The target is a MoaD/ThiS family protein from Halobacteriales.

Target sequence: MHWKLFATVADAAGERELTLDLGDEATVRDALDALFERHPELSDVVLDDEGDLREHMTLLCGETNPFLDGRGFDEPVGEDETLALFPPVSGVNDRSGRLRGRSRGRRRCRPARARRR

Starting minibinder sequence: DSNRELENLFKAIISLVIELLRVGRRDGDEDRAKRILRKLRKLMREFYRKYVEENGDGGRARDFFRDILEYLKEQFKDNPEIVEELEEIINQ

The predicted pose of the binder on its target:
Amino acid sequence: MHWKLFATVADAAGERELTLDLGDEATVRDALDALFERHPELSDVVLDDEGDLREHMTLLCGETNPFLDGRGFDEPVGEDETLALFPPVSGVNDRSGRLRGRSRGRRRCRPARARRR
Amino acid sequence: DSNRELENLFKAIISLVIELLRVGRRDGDEDRAKRILRKLRKLMREFYRKYVEENGDGGRARDFFRDILEYLKEQFKDNPEIVEELEEIINQ
Repeated sequence: MHWKLFATVADAAGERELTLDLGDEATVRDALDALFERHPELSDVVLDDEGDLREHMTLLCGETNPFLDGRGFDEPVGEDETLALFPPVSGVNDRSGRLRGRSRGRRRCRPARARRR
Repeated sequence: DSNRELENLFKAIISLVIELLRVGRRDGDEDRAKRILRKLRKLMREFYRKYVEENGDGGRARDFFRDILEYLKEQFKDNPEIVEELEEIINQ
């Protein structure tokens, strides 16, 4: 099977595509597990804290988004299938975050609250 | 708000990519696929224009669209008419 990675997902992985041999009867979960084994940093980019696909990520398995009209993580992946990961618009629109993941820069400060003392 | 327009255009572009794959590859409806490609071209042009207005440089948007169009060419490699239309979009 083949992964195609876009924009900030590709940037985080350091490659835009890769080929994995998952054997027979692989699922989307197996494909994601293999991707994260190669690129552990992608797990937090793609999945939320509950292990579900992040709401604004788009995953295609061939011609289908399995999280909209398929079996989700249980969707079968053919040996020649291409899976694609598209980031949210923020991963393309560089208004707010192109360097965020690299810089580790600035902590968010708590807003100052007005206190009556 | 220009930022909301970019978000709406982005969502529409991704929806057209998904529809193109379903209609053109899974269903094999070449005429509908070509109509979807014309819409995709229009939305990519509009996104690019607004992106440049907001950011001054279109490089990241252009690179993203090139990656999408190259991905689509691979998905349609067995359909030379669709590949040719994709190449026309890439080269403009």

Binding has not been measured, and all structures and outcomes described here are computed predictions.

Trial 1 changes binder aspartate 67 to serine and isoleucine 68 to arginine. We would expect this variant to bind far more weakly than the parent sequence, here the starting design. In the parent, Asp67 forms a salt bridge with target Arg16, and Ile68 rests against target Phe6 and Phe86. The variant cannot be placed reliably on the target, so its contacts are unknown. Removing a charge pair while putting a charge against aromatic rings is a plausible cause.

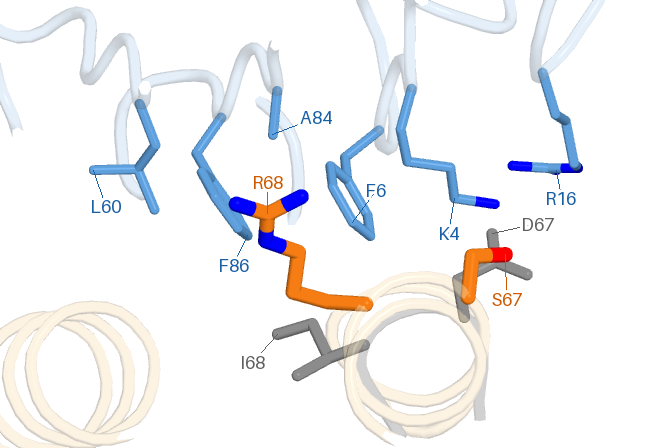
Aspartate 67 to serine and isoleucine 68 to arginine, overlaid on the parent pose near target Phe6, Arg16 and Phe86, with old side chains gray, new ones orange and target residues blue. Each close-up shows one of several predicted models, with close polar atoms joined by dashes; the description keeps to bonds found in a majority of the models.

Trial 2 changes binder arginine 25 and arginine 60 to tyrosine. With these edits, the modelled complex appears less stable than that of the parent sequence. Tyr25 still lies against target Glu63 but cannot keep the salt bridge. Tyr60 gives up a salt bridge with target Asp11 and a hydrogen bond to the target Val92 backbone, and only grazes that surface. The lost polar contacts may matter, though the two edits cannot be separated.

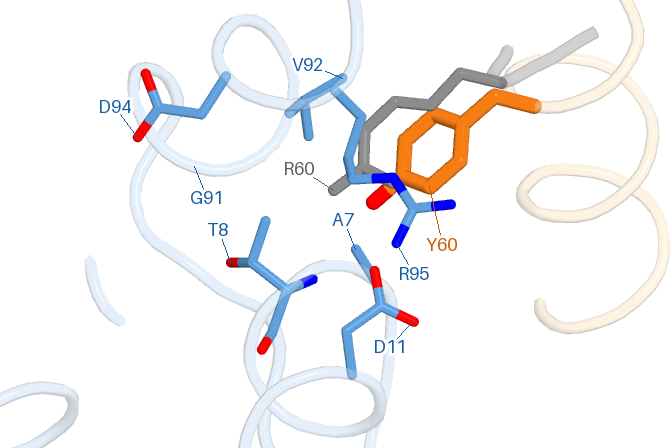
Arginine 60 to tyrosine, with target Ala7, Asp11 and Val92.

Trial 3 changes binder arginine 22 to alanine and glutamate 54 to glutamine. The variant is predicted to bind less tightly than the parent sequence. Position 22 only brushes target Glu63 with either side chain, and Gln54 adds a faint contact with target Asn93. These marginal contacts do not explain the result.

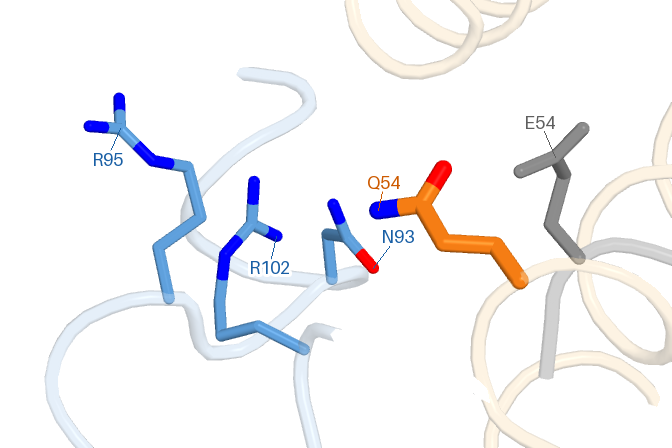
Glutamate 54 to glutamine, with target Asn93, Arg95 and Arg102.

Trial 4 changes binder glutamate 7 to leucine and isoleucine 14 to methionine. Binding is expected to be much weaker than for the parent sequence. Leu7 leaves target Val89 for His56, while Met14 keeps target Thr58 and Phe86 as partners. The binder shifts, and its Phe10 and Phe64 both lose target Val92. Either edit may disturb the fit, even though both new side chains are hydrophobic.

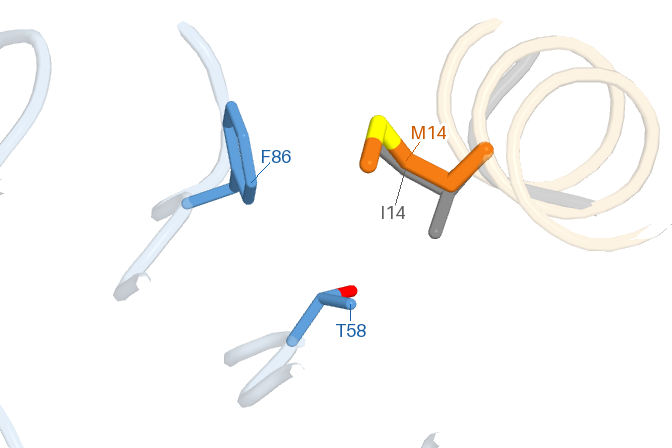
Isoleucine 14 to methionine, with target Thr58 and Phe86 and the parent binder overlaid on the new pose.

Trial 5 changes binder arginine 41 to glutamine and alanine 61 to valine. The predicted complex is more stable than that of the parent sequence. Position 41 has no persistent target contact before or after. Val61, in the third helix, lightly touches target Val92, which alanine did not, and nearby binder Phe64 gains target Ala7. Better filling of this nonpolar edge is a possible reason, but neither edit is tested alone. Both are carried forward, and this variant becomes the parent sequence.

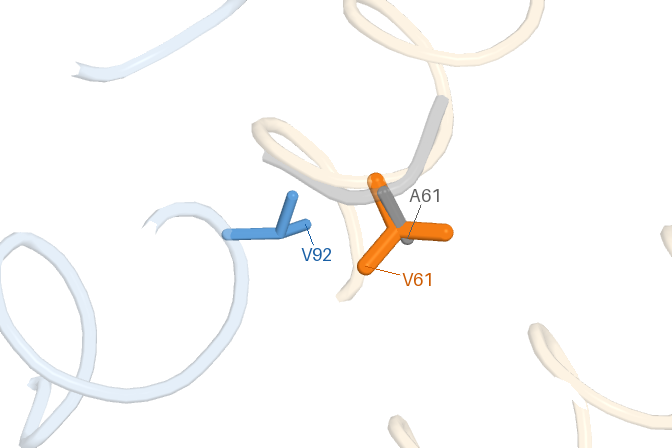
Alanine 61 to valine, with target Val92 and the parent binder overlaid on the new pose.

Trial 6 changes binder leucine 6 to valine and phenylalanine 10 to leucine. The variant is computed to bind less tightly than the parent sequence. Val6 makes firmer contact with target Val89 than leucine did. However, Phe10 spanned target Pro87, Pro88, Val89 and Val92, and Leu10 reaches only Pro88 and Val89. This stretch may need the broad face of an aromatic ring.

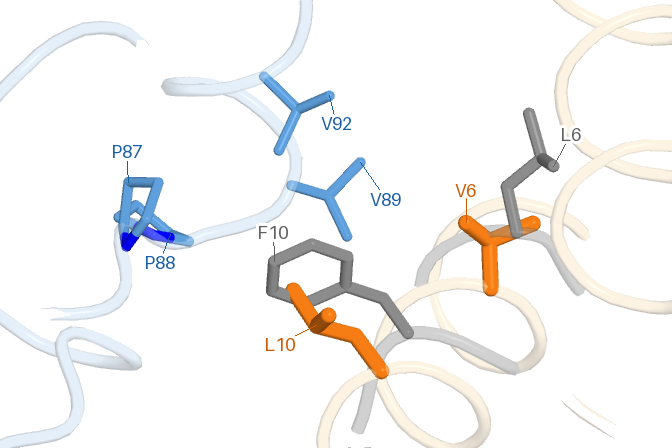
Leucine 6 to valine and phenylalanine 10 to leucine, with target Pro87, Pro88, Val89 and Val92.

Trial 7 changes binder tyrosine 51 to leucine and arginine 60 to methionine. We would expect binding on par with the parent sequence, which is retained. Leu51 sits against target Asn93 as tyrosine did, and Met60 trades the salt bridge with target Asp11 for nonpolar contact with target Ala7. That bridge therefore seems replaceable, which suggests that its loss is not the whole explanation for trial 2.

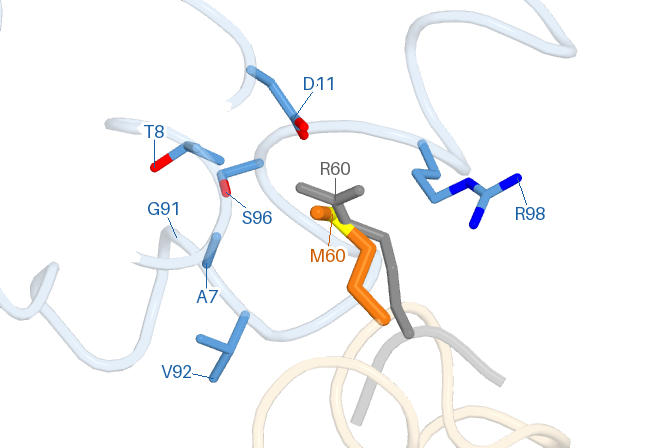
Arginine 60 to methionine, with target Ala7, Asp11 and Val92.

Trial 8 changes binder leucine 21 to asparagine and tyrosine 51 to leucine. Carrying this pair, the modelled complex appears far less stable than that of the parent sequence. Asn21 stays against target Glu63 and adds a hydrogen bond to the target Gly62 backbone. Binder Arg25 switches its salt bridge from target Glu63 to Glu81, while binder Arg26 takes over Glu63. Leu51 keeps target Asn93 and was tolerated in trial 7, so suspicion falls on Asn21, whose hydrogen bond may not make up for leucine's nonpolar bulk.

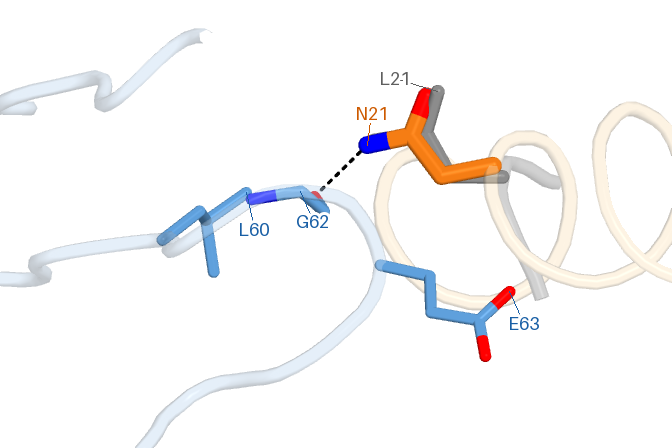
Leucine 21 to asparagine, with target Leu60, Gly62 and Glu63.

Trial 9 changes binder glutamate 7 to methionine and lysine 11 to arginine. The variant is predicted to hold the target less tightly than the parent sequence. Met7 moves from target Val89 to His56, as Leu7 did, and Arg11 forms a hydrogen bond to that histidine, which lysine only skimmed. The new contacts may be a poor exchange for the one with Val89.

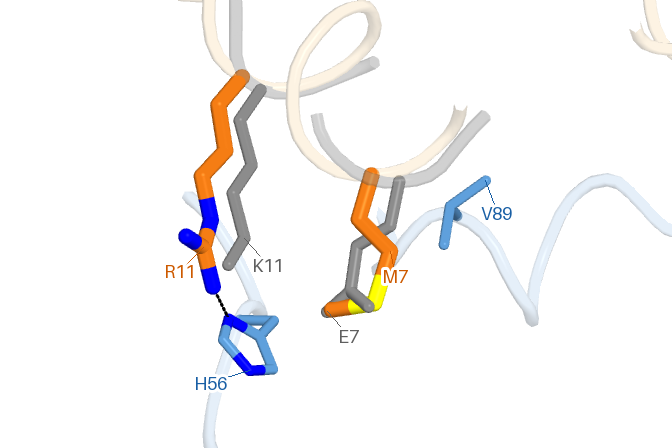
Glutamate 7 to methionine and lysine 11 to arginine, with target His56 and Val89.

Trial 10 changes binder serine 2 to isoleucine and phenylalanine 64 to methionine. Expected binding falls far below that of the parent sequence. Position 2 stays clear of the target. Phe64 nestled among target Phe6, Ala7, Phe86 and Val92, whereas Met64 retains only Ala7, and binder Asp67 loses a salt bridge with target Lys4. The likely cause is that a flexible chain cannot fill this aromatic site as the ring does.

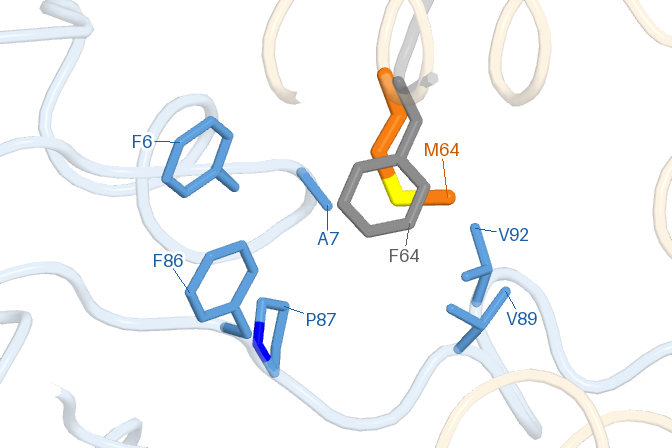
Phenylalanine 64 to methionine, with target Phe6, Ala7, Phe86 and Val92.

Trial 11 changes binder isoleucine 14 to glutamine and asparagine 55 to isoleucine. The computed complex is much less stable than that of the parent sequence. Ile14 pressed against target Thr58 and Phe86, which Gln14 scarcely reaches, while position 55 remains peripheral, near target Asn93. Together with trial 4, this suggests that position 14 needs isoleucine's branched shape as well as its nonpolar character.

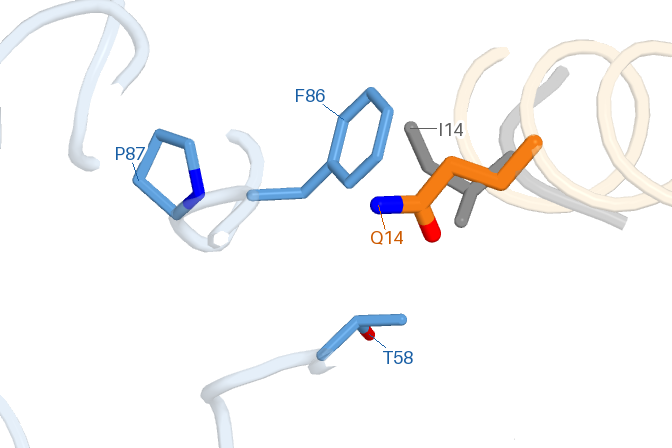
Isoleucine 14 to glutamine, with target Thr58, Phe86 and Pro87.

Trial 12 changes binder asparagine 3 to glutamate and lysine 42 to arginine. The variant is predicted to bind about as tightly as the parent sequence and is not carried forward. Neither position makes lasting contact with the target before or after, which probably accounts for the tolerance.

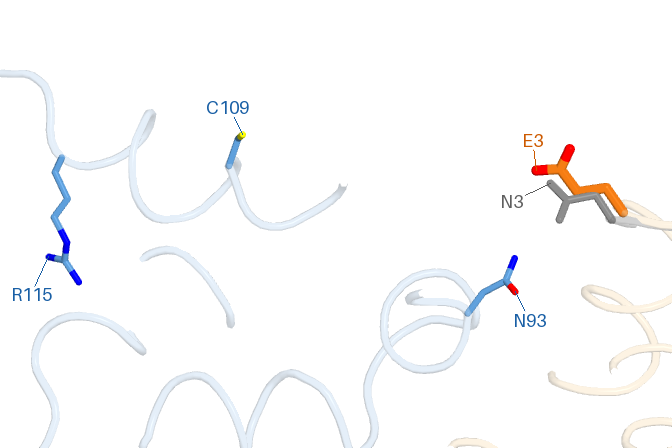
Asparagine 3 to glutamate, with target Asn93, Cys109 and Arg115.

Trial 13 changes binder serine 2 to arginine and valine 61 to leucine. We would expect binding to match that of the parent sequence, which is kept. Arg2 does not engage the target. Leu61 meets target Val92 more fully than valine did, and binder Arg60 gains a backbone hydrogen bond to target Asn93. Position 61 seems to have room for leucine, with no evident benefit from the extra contact.

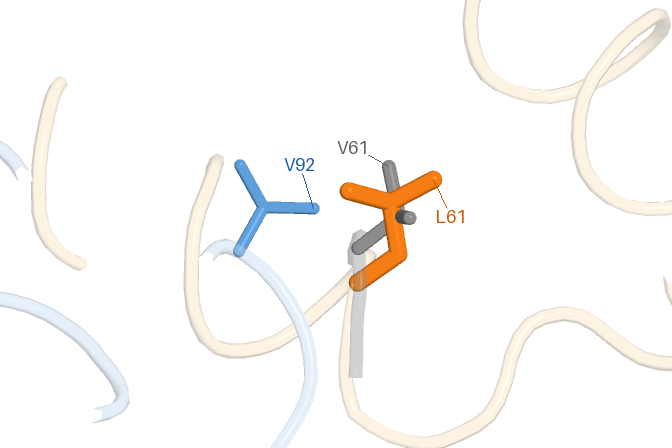
Valine 61 to leucine, with target Val92.

Trial 14 changes binder arginine 25 to isoleucine and phenylalanine 64 to aspartate. With these edits, the predicted complex appears far less stable than that of the parent sequence. Ile25 loses the salt bridge with target Glu63 and finds no other partner. Asp64 forms a hydrogen bond to target Ser90 but gives up target Phe6, Phe86 and Val92, and the binder moves. A carboxylate is probably ill suited to this hydrophobic site, although both edits may contribute.

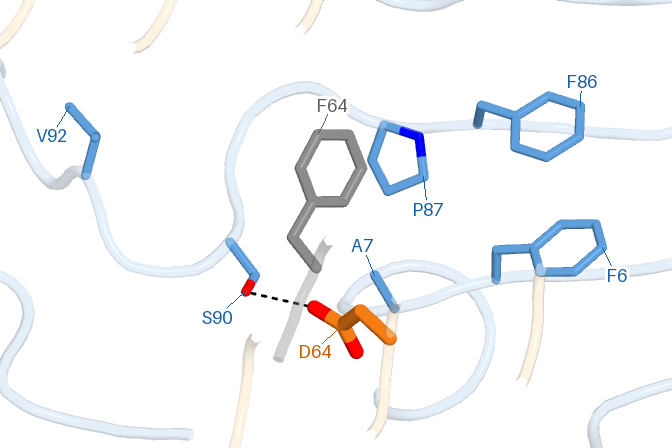
Phenylalanine 64 to aspartate, with target Phe6, Phe86, Ser90 and Val92.

Trial 15 changes binder glutamate 7 to alanine and arginine 25 to glutamate. The variant is modelled as binding much less tightly than the parent sequence. The short Ala7 hardly reaches target Val89, and Glu25 puts a negative charge beside target Glu63, where arginine formed a salt bridge. Repulsion and lost packing are both plausible causes.

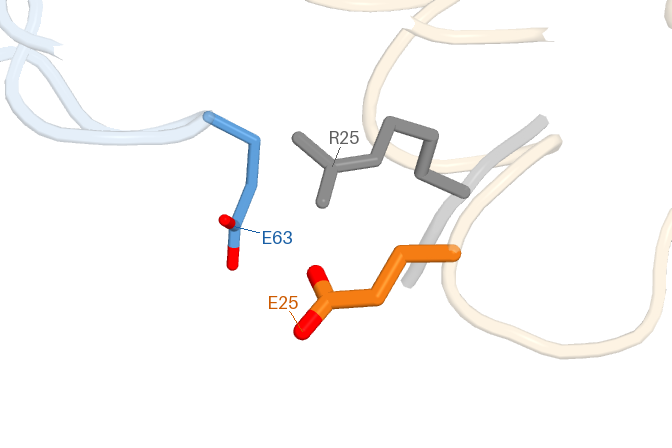
Arginine 25 to glutamate, with target Glu63.

Trial 16 changes binder tyrosine 51 to phenylalanine and glutamate 54 to glutamine. Expected binding is level with that of the parent sequence, and neither edit is adopted. Phe51 preserves the contact with target Asn93, so the tyrosine hydroxyl seems unnecessary. Gln54 makes no stable target contact. Its tolerance here hints that Ala22 was the costlier edit in trial 3, although the parent has since changed.

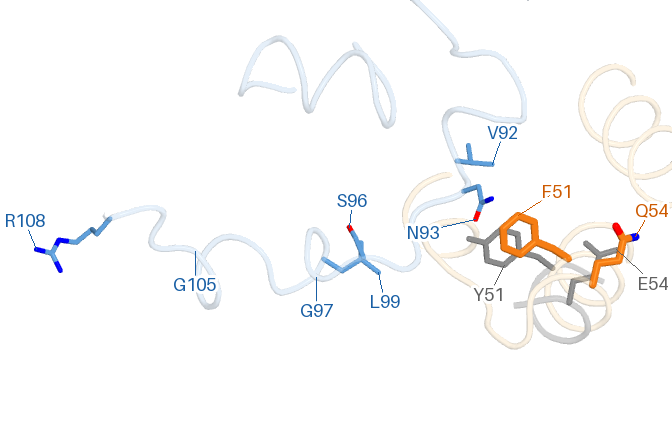
Tyrosine 51 to phenylalanine and glutamate 54 to glutamine, with target Val92, Asn93 and Leu99.

Trial 17 changes binder phenylalanine 10 to histidine and phenylalanine 64 to glutamine. The modelled complex is far less stable than that of the parent sequence. His10 keeps only target Val89, losing Pro87, Pro88 and Val92. Gln64 touches target Ala7 and Val89 but no longer Phe6, Phe86 or Val92, and the binder settles in a different position. These more polar side chains probably cannot sustain the hydrophobic center of the interface.

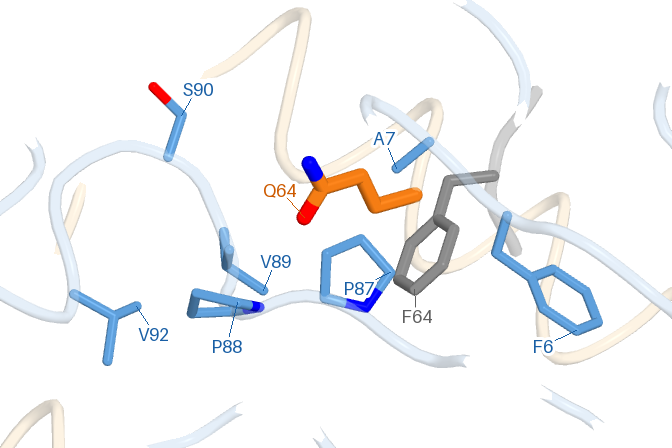
Phenylalanine 64 to glutamine, with target Phe6, Ala7, Val89 and Val92.

Trial 18 changes binder phenylalanine 10 to tyrosine and tyrosine 71 to tryptophan. The variant is predicted to bind more tightly than the parent sequence. Tyr10 loses target Val92 but keeps a ring against Pro87, Pro88 and Val89, and adds a hydrogen bond to the Pro87 backbone. Trp71 retains target Lys4, Phe6 and Ala84 and extends to Thr82. Either the added hydrogen bond or the wider ring could be responsible, since both build on existing aromatic packing. Both edits are carried forward.

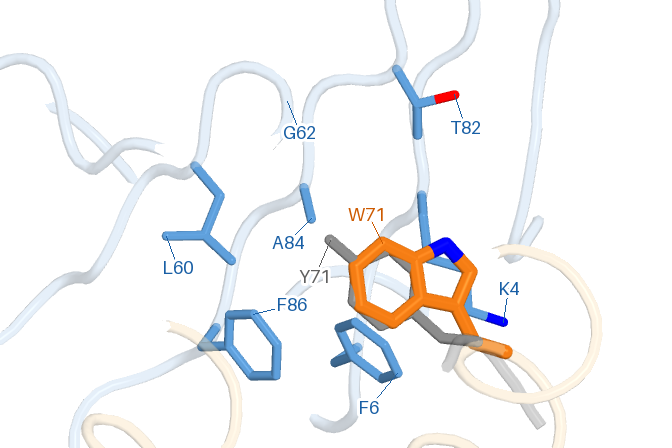
Tyrosine 71 to tryptophan, with target Lys4, Phe6, Thr82 and Ala84.

The best design overall is the trial 18 variant, which differs from the start by Tyr10, Gln41, Val61 and Trp71. It is predicted to bind far better than the starting design, and its interface is modelled with confidence.

Final sequence: DSNRELENLYKAIISLVIELLRVGRRDGDEDRAKRILRKLQKLMREFYRKYVEENGDGGRVRDFFRDILEWLKEQFKDNPEIVEELEEIINQ

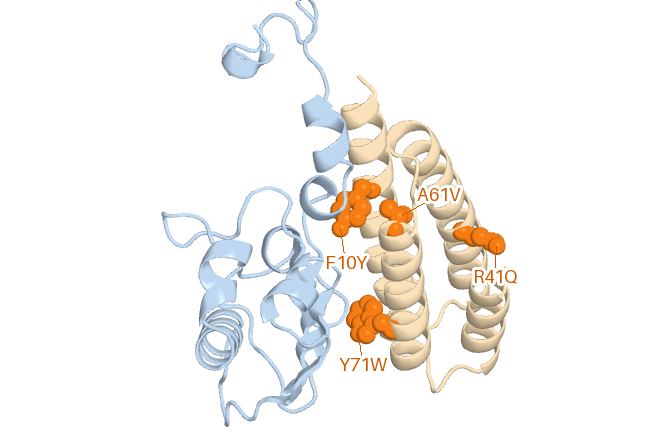
The whole final complex, with the target pale blue, the binder pale orange and side chains that differ from the start as orange spheres.

Because the edits come in pairs, preferences at single positions remain inferences. The predictions favor a hydrophobic center, built from the binder's first and third helices, over target Phe6, Phe86 and the stretch from Pro87 to Val92. It uses phenylalanine at binder position 64, isoleucine at 14 and 68, and large aromatic rings at 10 and 71, where tyrosine and tryptophan together do best. Around it, the favored binder keeps Glu7 against target Val89, Leu21 and a positive Arg25 at target Glu63, and Asp67 between target Lys4 and Arg16. There is more freedom at binder position 51, which accepts tyrosine, phenylalanine or leucine, at 60, which accepts arginine or methionine, and at 61, which accepts valine or leucine.

The predictions argue against burying charged or amide side chains in the center, replacing its rings or branched residues with methionine, or placing an acid beside target Glu63. New hydrogen bonds appear with a predicted gain only where the surrounding hydrophobic packing is largely preserved.